Biochemist: The target is the gamma-glutamylcyclotransferase AIG2-like domain-containing protein from Eubacteriales.

Target sequence: MRLYVAYGSNLHKKQMEERCPGAVPYAVGTLEGWELIYRGLEPEKIYATIQKKEGAATPVALWDITPENEKSLDEYEVYPTLYYKEDVPVTLQDGQTITAMVYIMAEEAKPGRPSDTYIQTIREGYGDFGLELSVFEASLEHGCC

Starting binder: SLAGLSLAERREAARESLRQALILLKKNGRMSESMLEIIRKIINKQYGVNISMDEAREIYRAA

The two are predicted to dock like this:
């Protein structure tokens, strides 16, 4: 078992099936102390990432992934160069915590607003996992700058 | 961890990390001059080295 934290487009179950065949939804939860923000390492290619921020919380899903799934994700993220990994506590709906791996975009990335298509992919992913949309919608108002 | 590596060892690791990142970005059609500069900066910081932009371009052409 290798638990992977999704907070962006990999919440979208159909997309995740294509990227990581055999990955299984495991749970939903919250990254307490992490803010959902939008950054880019290339002009006009802005994606979701997270940043430590006291008092913030980001809704997430946990995937149970295979070693081959992690290799595919590492390639998509260009790990360890463009994204790095951390093991983080995730607060589950029953209040228990579980440690899982998350990708975080390199600190060199600059603020911006993602495309409407990317935003819609995440919104659909929230629906796929039954996540509360209010944090996501607030992040689009405050996390792009 | 890079603890205990000499500068020469860190520089060699940085060049290999740069090469691997460039291979993936080329494969995905994501390379540009600005991306190469950003990757160079990230890797220099990660490894505590100073790969120049000219050296990064040579690695890119060879990748």

Every structure and outcome here is computed, not measured in an assay.

The first candidate is I38Y+I43H, on the binder's second helix, where I38 touches target L41 and I43 touches target T81. What happens?

Structural biologist: The modelled interaction gets much weaker, and no reliable pose emerges. The larger, more polar rings may not fit, though neither can be blamed individually. The starting design remains the parent, meaning the best so far.

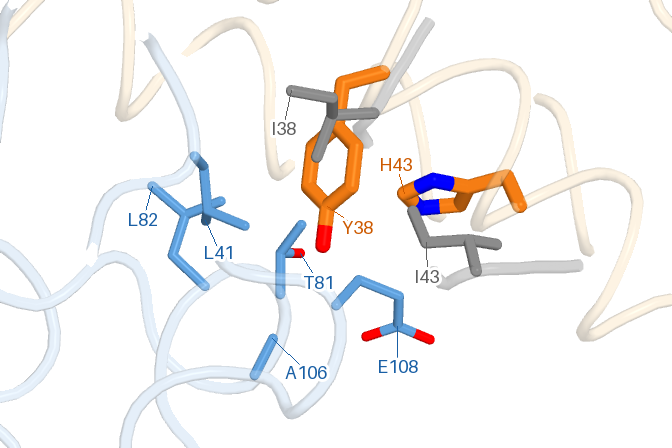
I38Y+I43H near target L41 and T81, with old side chains gray, new ones orange and target residues blue. These views use one predicted model apiece and draw its polar contacts as dashes; a bond that most other predictions lack is treated as absent in the text.

Biochemist: Binder R30, in a loop, forms a salt bridge with target E42. What about R30K?

Structural biologist: It is a poorer predicted binder, with an uncertain placement. Lysine keeps the charge, so arginine's reach or broader hydrogen-bonding group may matter.

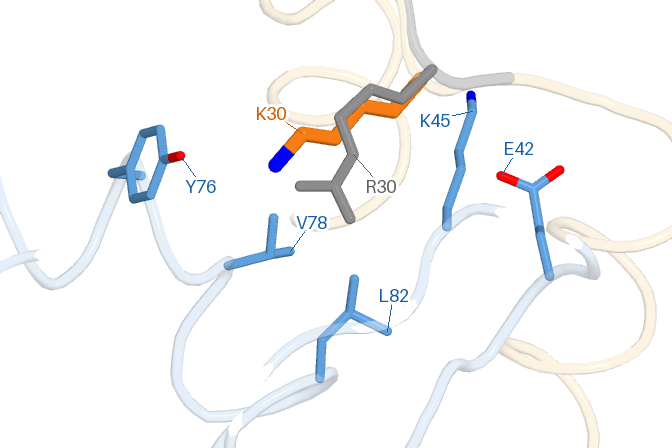
R30K with target E42, K45 and Y76.

Biochemist: On the binder's first helix, L24 rests against target E75 and V78. How does L24V fare?

Structural biologist: Predicted binding is about the same. Valine retains only the contact with target E75, suggesting some slack here. The parent keeps leucine.

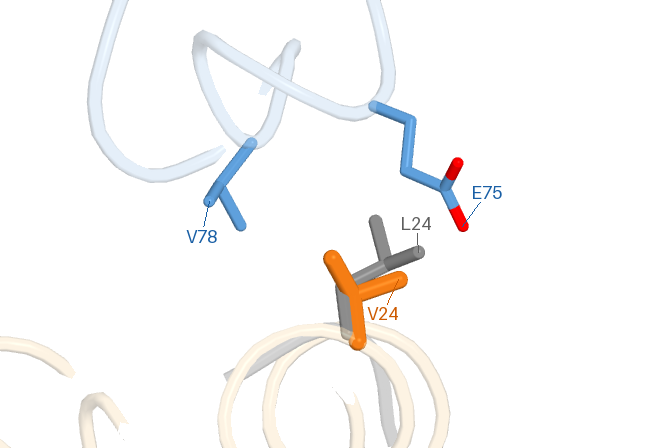
L24V beside target E75 and V78.

Biochemist: And S17Q, on the same helix, where serine only grazes target T81?

Structural biologist: The modelled interaction gets much stronger. Glutamine hydrogen-bonds to target T81, probably because it spans a gap that serine cannot. This becomes the parent.

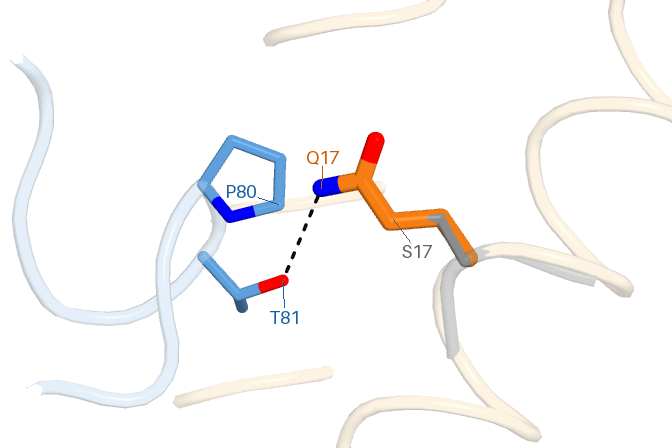
S17Q beside target P80 and T81.

Biochemist: Next is I39S+I42F, on the second helix. Both isoleucines touch target T81, and binder I42 also meets target A106 and E108.

Structural biologist: That is a far poorer predicted binder, without a dependable pose. Serine may leave a cavity or phenylalanine may crowd the target's loops, but their effects aren't separable.

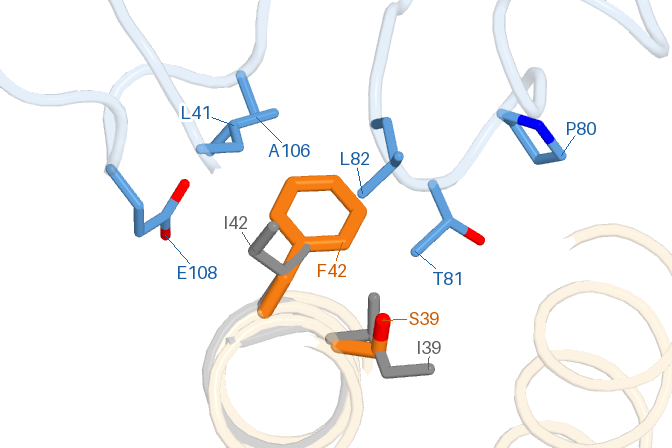
I39S+I42F laid onto the parent's pose, near target T81, A106 and E108.

Biochemist: The binder's K45, also on the second helix, just brushes target E108. What does K45R do?

Structural biologist: It is predicted to stabilize the complex and is carried forward. Arginine lies against target E108 and forms a salt bridge with it, which likely explains the gain. Other contacts rearrange: target E42 loses its bridge to binder R30 and gains a hydrogen bond from binder S32.

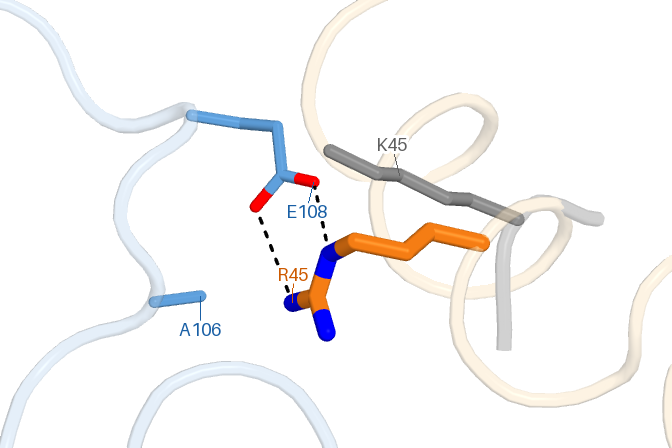
Binder K45R with target A106 and E108.

Biochemist: Binder N28, on the first helix, has a backbone hydrogen bond with the target's K45. What about N28Q?

Structural biologist: This is a better predicted binder and the new parent. Glutamine hydrogen-bonds to the backbone of target E75, plausibly thanks to its extra length. Binder R30 regains its bridge to target E42 as binder S32 lets go, and binder R45 adds a bridge to target E107.

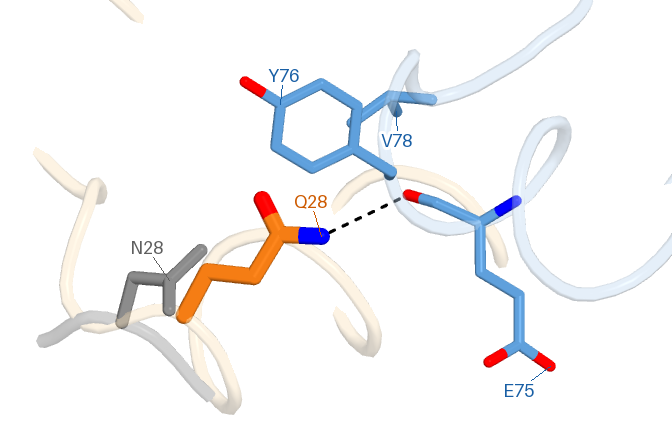
N28Q near target E75, Y76 and V78, with the old binder laid onto the new pose.

Biochemist: A21K changes a first-helix alanine that sits against target T81. What follows?

Structural biologist: It is predicted to destabilize the complex severely, leaving no convincing pose. There is probably too little room for a long, charged side chain.

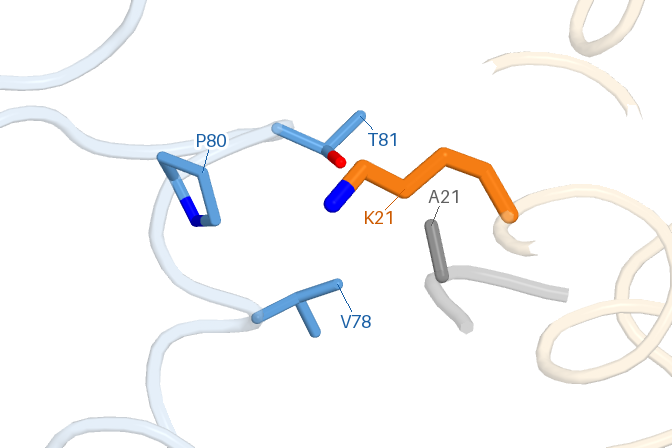
A21K with target V78, P80 and T81.

Biochemist: Binder L25, on the first helix, touches target V78, while binder I39 touches target T81. How about L25F+I39L?

Structural biologist: The modelled interaction gets weaker. Phenylalanine reaches target L41, V78 and L82, and the new leucine meets target L41, but the binder loses its Q28 hydrogen bond and R30 salt bridge. The added hydrophobic packing may not repay those losses.

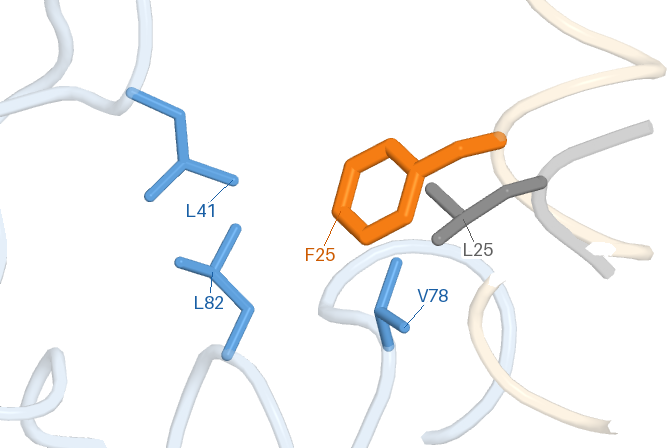
L25F among target L41, V78 and L82.

Biochemist: Consider Q17L+I42N. The glutamine touches target P80 and hydrogen-bonds to T81, and the isoleucine lies among target T81, A106 and E108.

Structural biologist: The pair gives a much poorer predicted binder that cannot be placed reliably. Leucine cannot make that hydrogen bond, and asparagine brings an amide into a packed site. Either could be responsible.

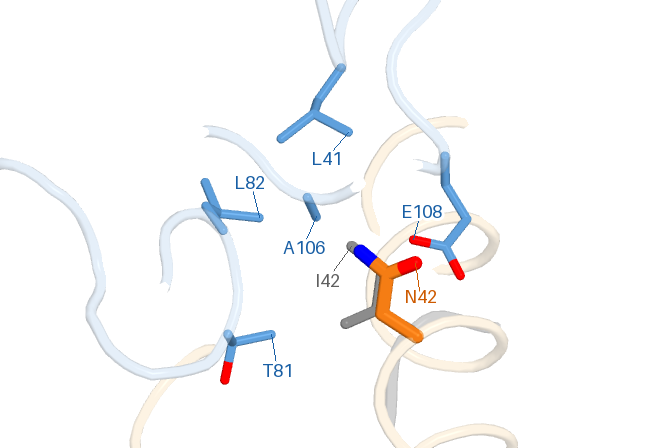
I42N laid onto the parent's pose, near target T81, A106 and E108.

Biochemist: What of A21L+L25F, where alanine meets target T81 and leucine meets target V78?

Structural biologist: The modelled interaction becomes far weaker. The pose shifts: binder L21 still touches target T81, but binder F25 only skims target L41, and binder L24 leaves target E75 and V78. The combined bulk seems to displace the first helix.

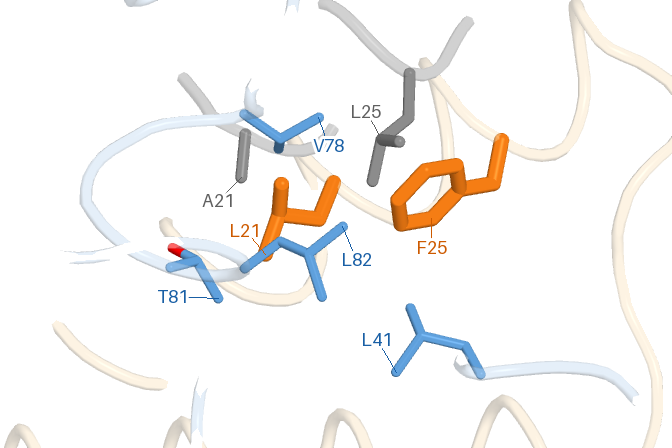
A21L+L25F with target L41, V78 and T81.

Biochemist: L22I+Y60E changes the first and third helices, at residues with no consistent target contact. What is the result?

Structural biologist: Together they are predicted to stabilize the complex, and both join the parent. Neither new residue has a steady hold on the target, so the contacts don't explain the gain.

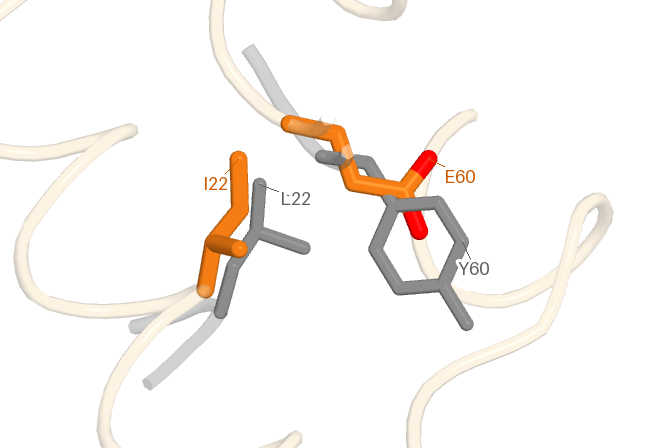
L22I+Y60E, with no target residue close enough to draw.

Biochemist: And I43V, which trims a side chain resting on target T81?

Structural biologist: The modelled interaction hardly changes. Valine only grazes target T81, so close packing here appears dispensable. The parent stays.

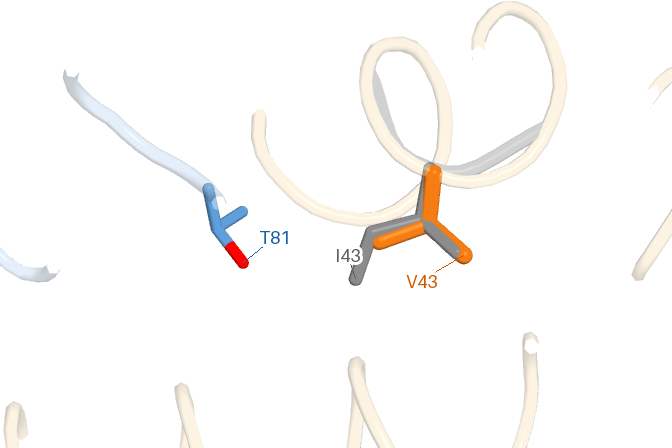
I43V beside target T81.

Biochemist: L24N+I42S replaces the leucine against target E75 and V78 and the isoleucine against target T81, A106 and E108. How does it compare?

Structural biologist: It is predicted to destabilize the complex greatly, and no trustworthy pose remains. Small polar residues probably sacrifice packing on both helices, though each one's share is unknown.

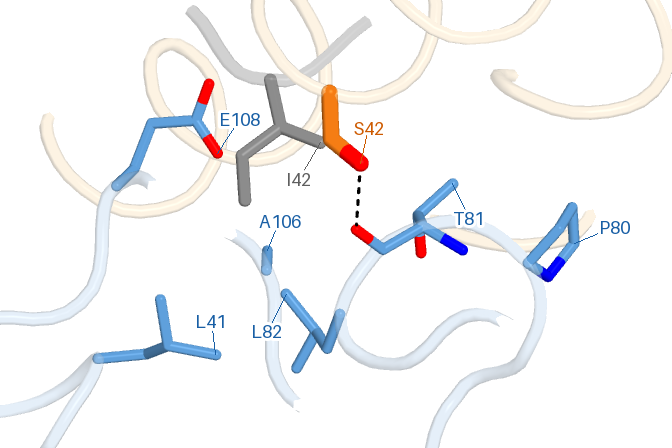
I42S near target T81, A106 and E108.

Biochemist: E12R reverses a first-helix charge that has no lasting contact with the target. Does it matter?

Structural biologist: Predicted binding stays level, and the change is not kept. Arginine finds no steady partner either, consistent with a position outside the interface.

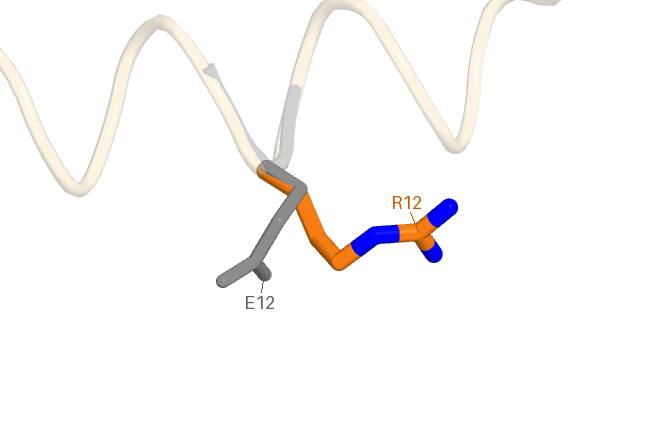
E12R, with no target residue near enough to show.

Biochemist: What does L24V do in the current parent, where leucine still touches target E75 and V78?

Structural biologist: Again the modelled interaction is essentially unchanged. This time valine keeps target V78, suggesting that a smaller hydrophobic residue can manage with either contact. Leucine stays.

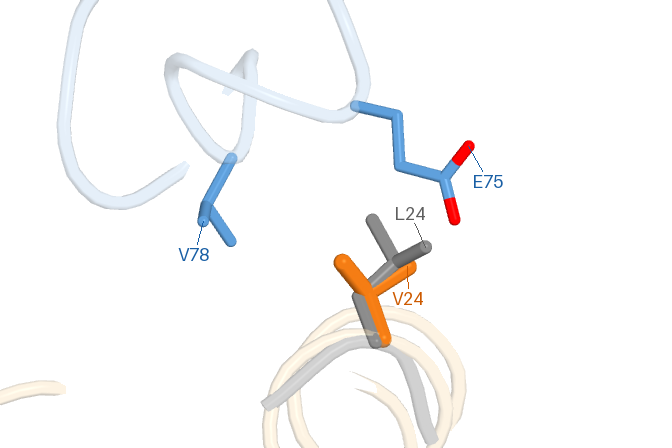
L24V with target E75 and V78.

Biochemist: What about I42T alone, at the position contacting target T81, A106 and E108?

Structural biologist: It is a far poorer predicted binder. Threonine touches and hydrogen-bonds to target E108 but loses target T81 and A106, and binder R45 stops packing against target E108. The hydrogen bond apparently cannot replace isoleucine's nonpolar bulk.

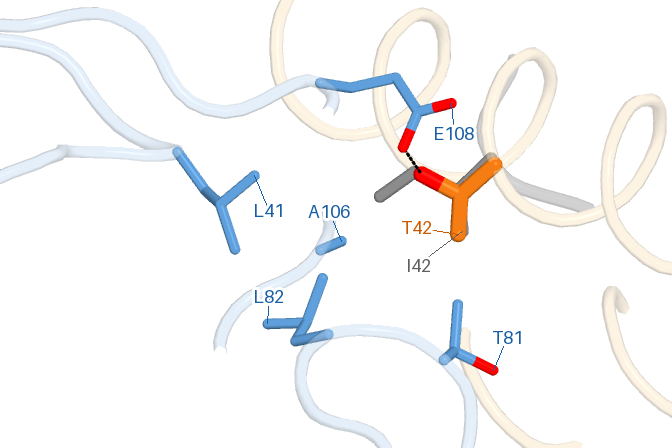
I42T among target T81, A106 and E108.

Biochemist: Binder K41, on the second helix, leans on target E108. How does K41Q fare?

Structural biologist: It is neither a better nor a poorer predicted binder and is not kept. Glutamine scarcely reaches target E108, so lysine's contact and charge seem to add little.

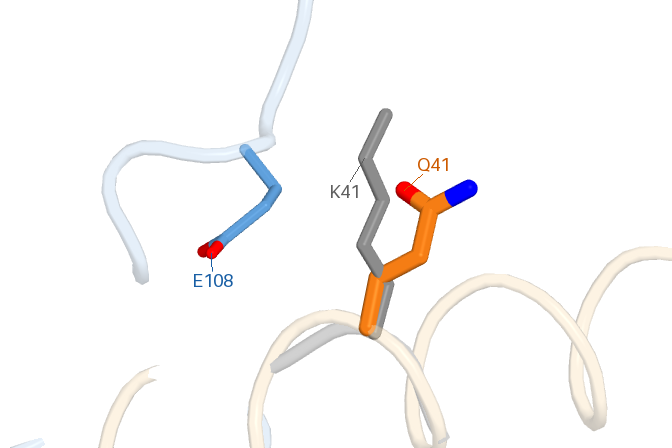
K41Q beside target E108.

Biochemist: Which candidate is best overall?

Structural biologist: The one carrying S17Q+L22I+N28Q+K45R+Y60E, a far better predicted binder than the start, with a confidently modelled interface.

Its sequence: SLAGLSLAERREAAREQLRQAIILLKKQGRMSESMLEIIRKIINRQYGVNISMDEAREIERAA

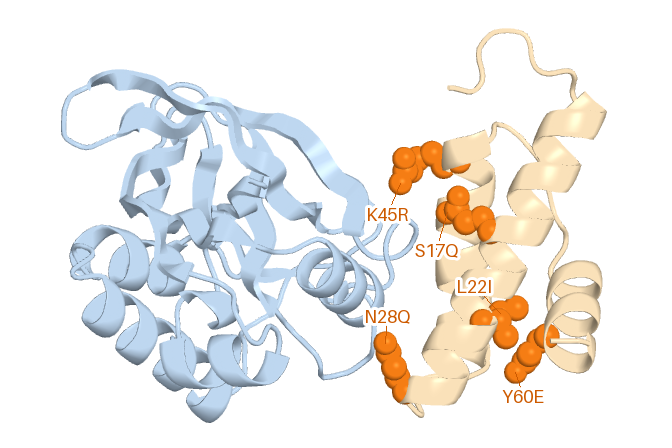
The whole final complex, with the target pale blue, the binder pale orange and side chains that differ from the start as orange spheres.

Biochemist: So what does this target want from a binder?

Structural biologist: The predictions favor a snug, nonpolar center against the target's loops. Binder A21, I39, I42 and I43 surround target T81, binder L24 and L25 cover target V78, and binder M35 and I38 meet target L82 and L41, respectively. The clearest preferences are for a small residue at binder position 21 and isoleucine at 42, while 24 and 43 tolerate valine.

Around that center, they favor long polar side chains on the binder: glutamine at 17 for target T81, glutamine at 28 for the backbone of target E75, arginine at 30 for target E42, and arginine at 45 for target E107 and E108. Binder Q46 hydrogen-bonds to the backbone of target P80, though no candidate varies it. L22I+Y60E is favored as a pair, for unclear reasons.

On the binder, the predictions argue against lysine at 21 or 30 and a small polar residue at 42. Candidates that add aromatic rings to the interface also lose predicted binding, although each carries two changes, so no single ring can take the blame.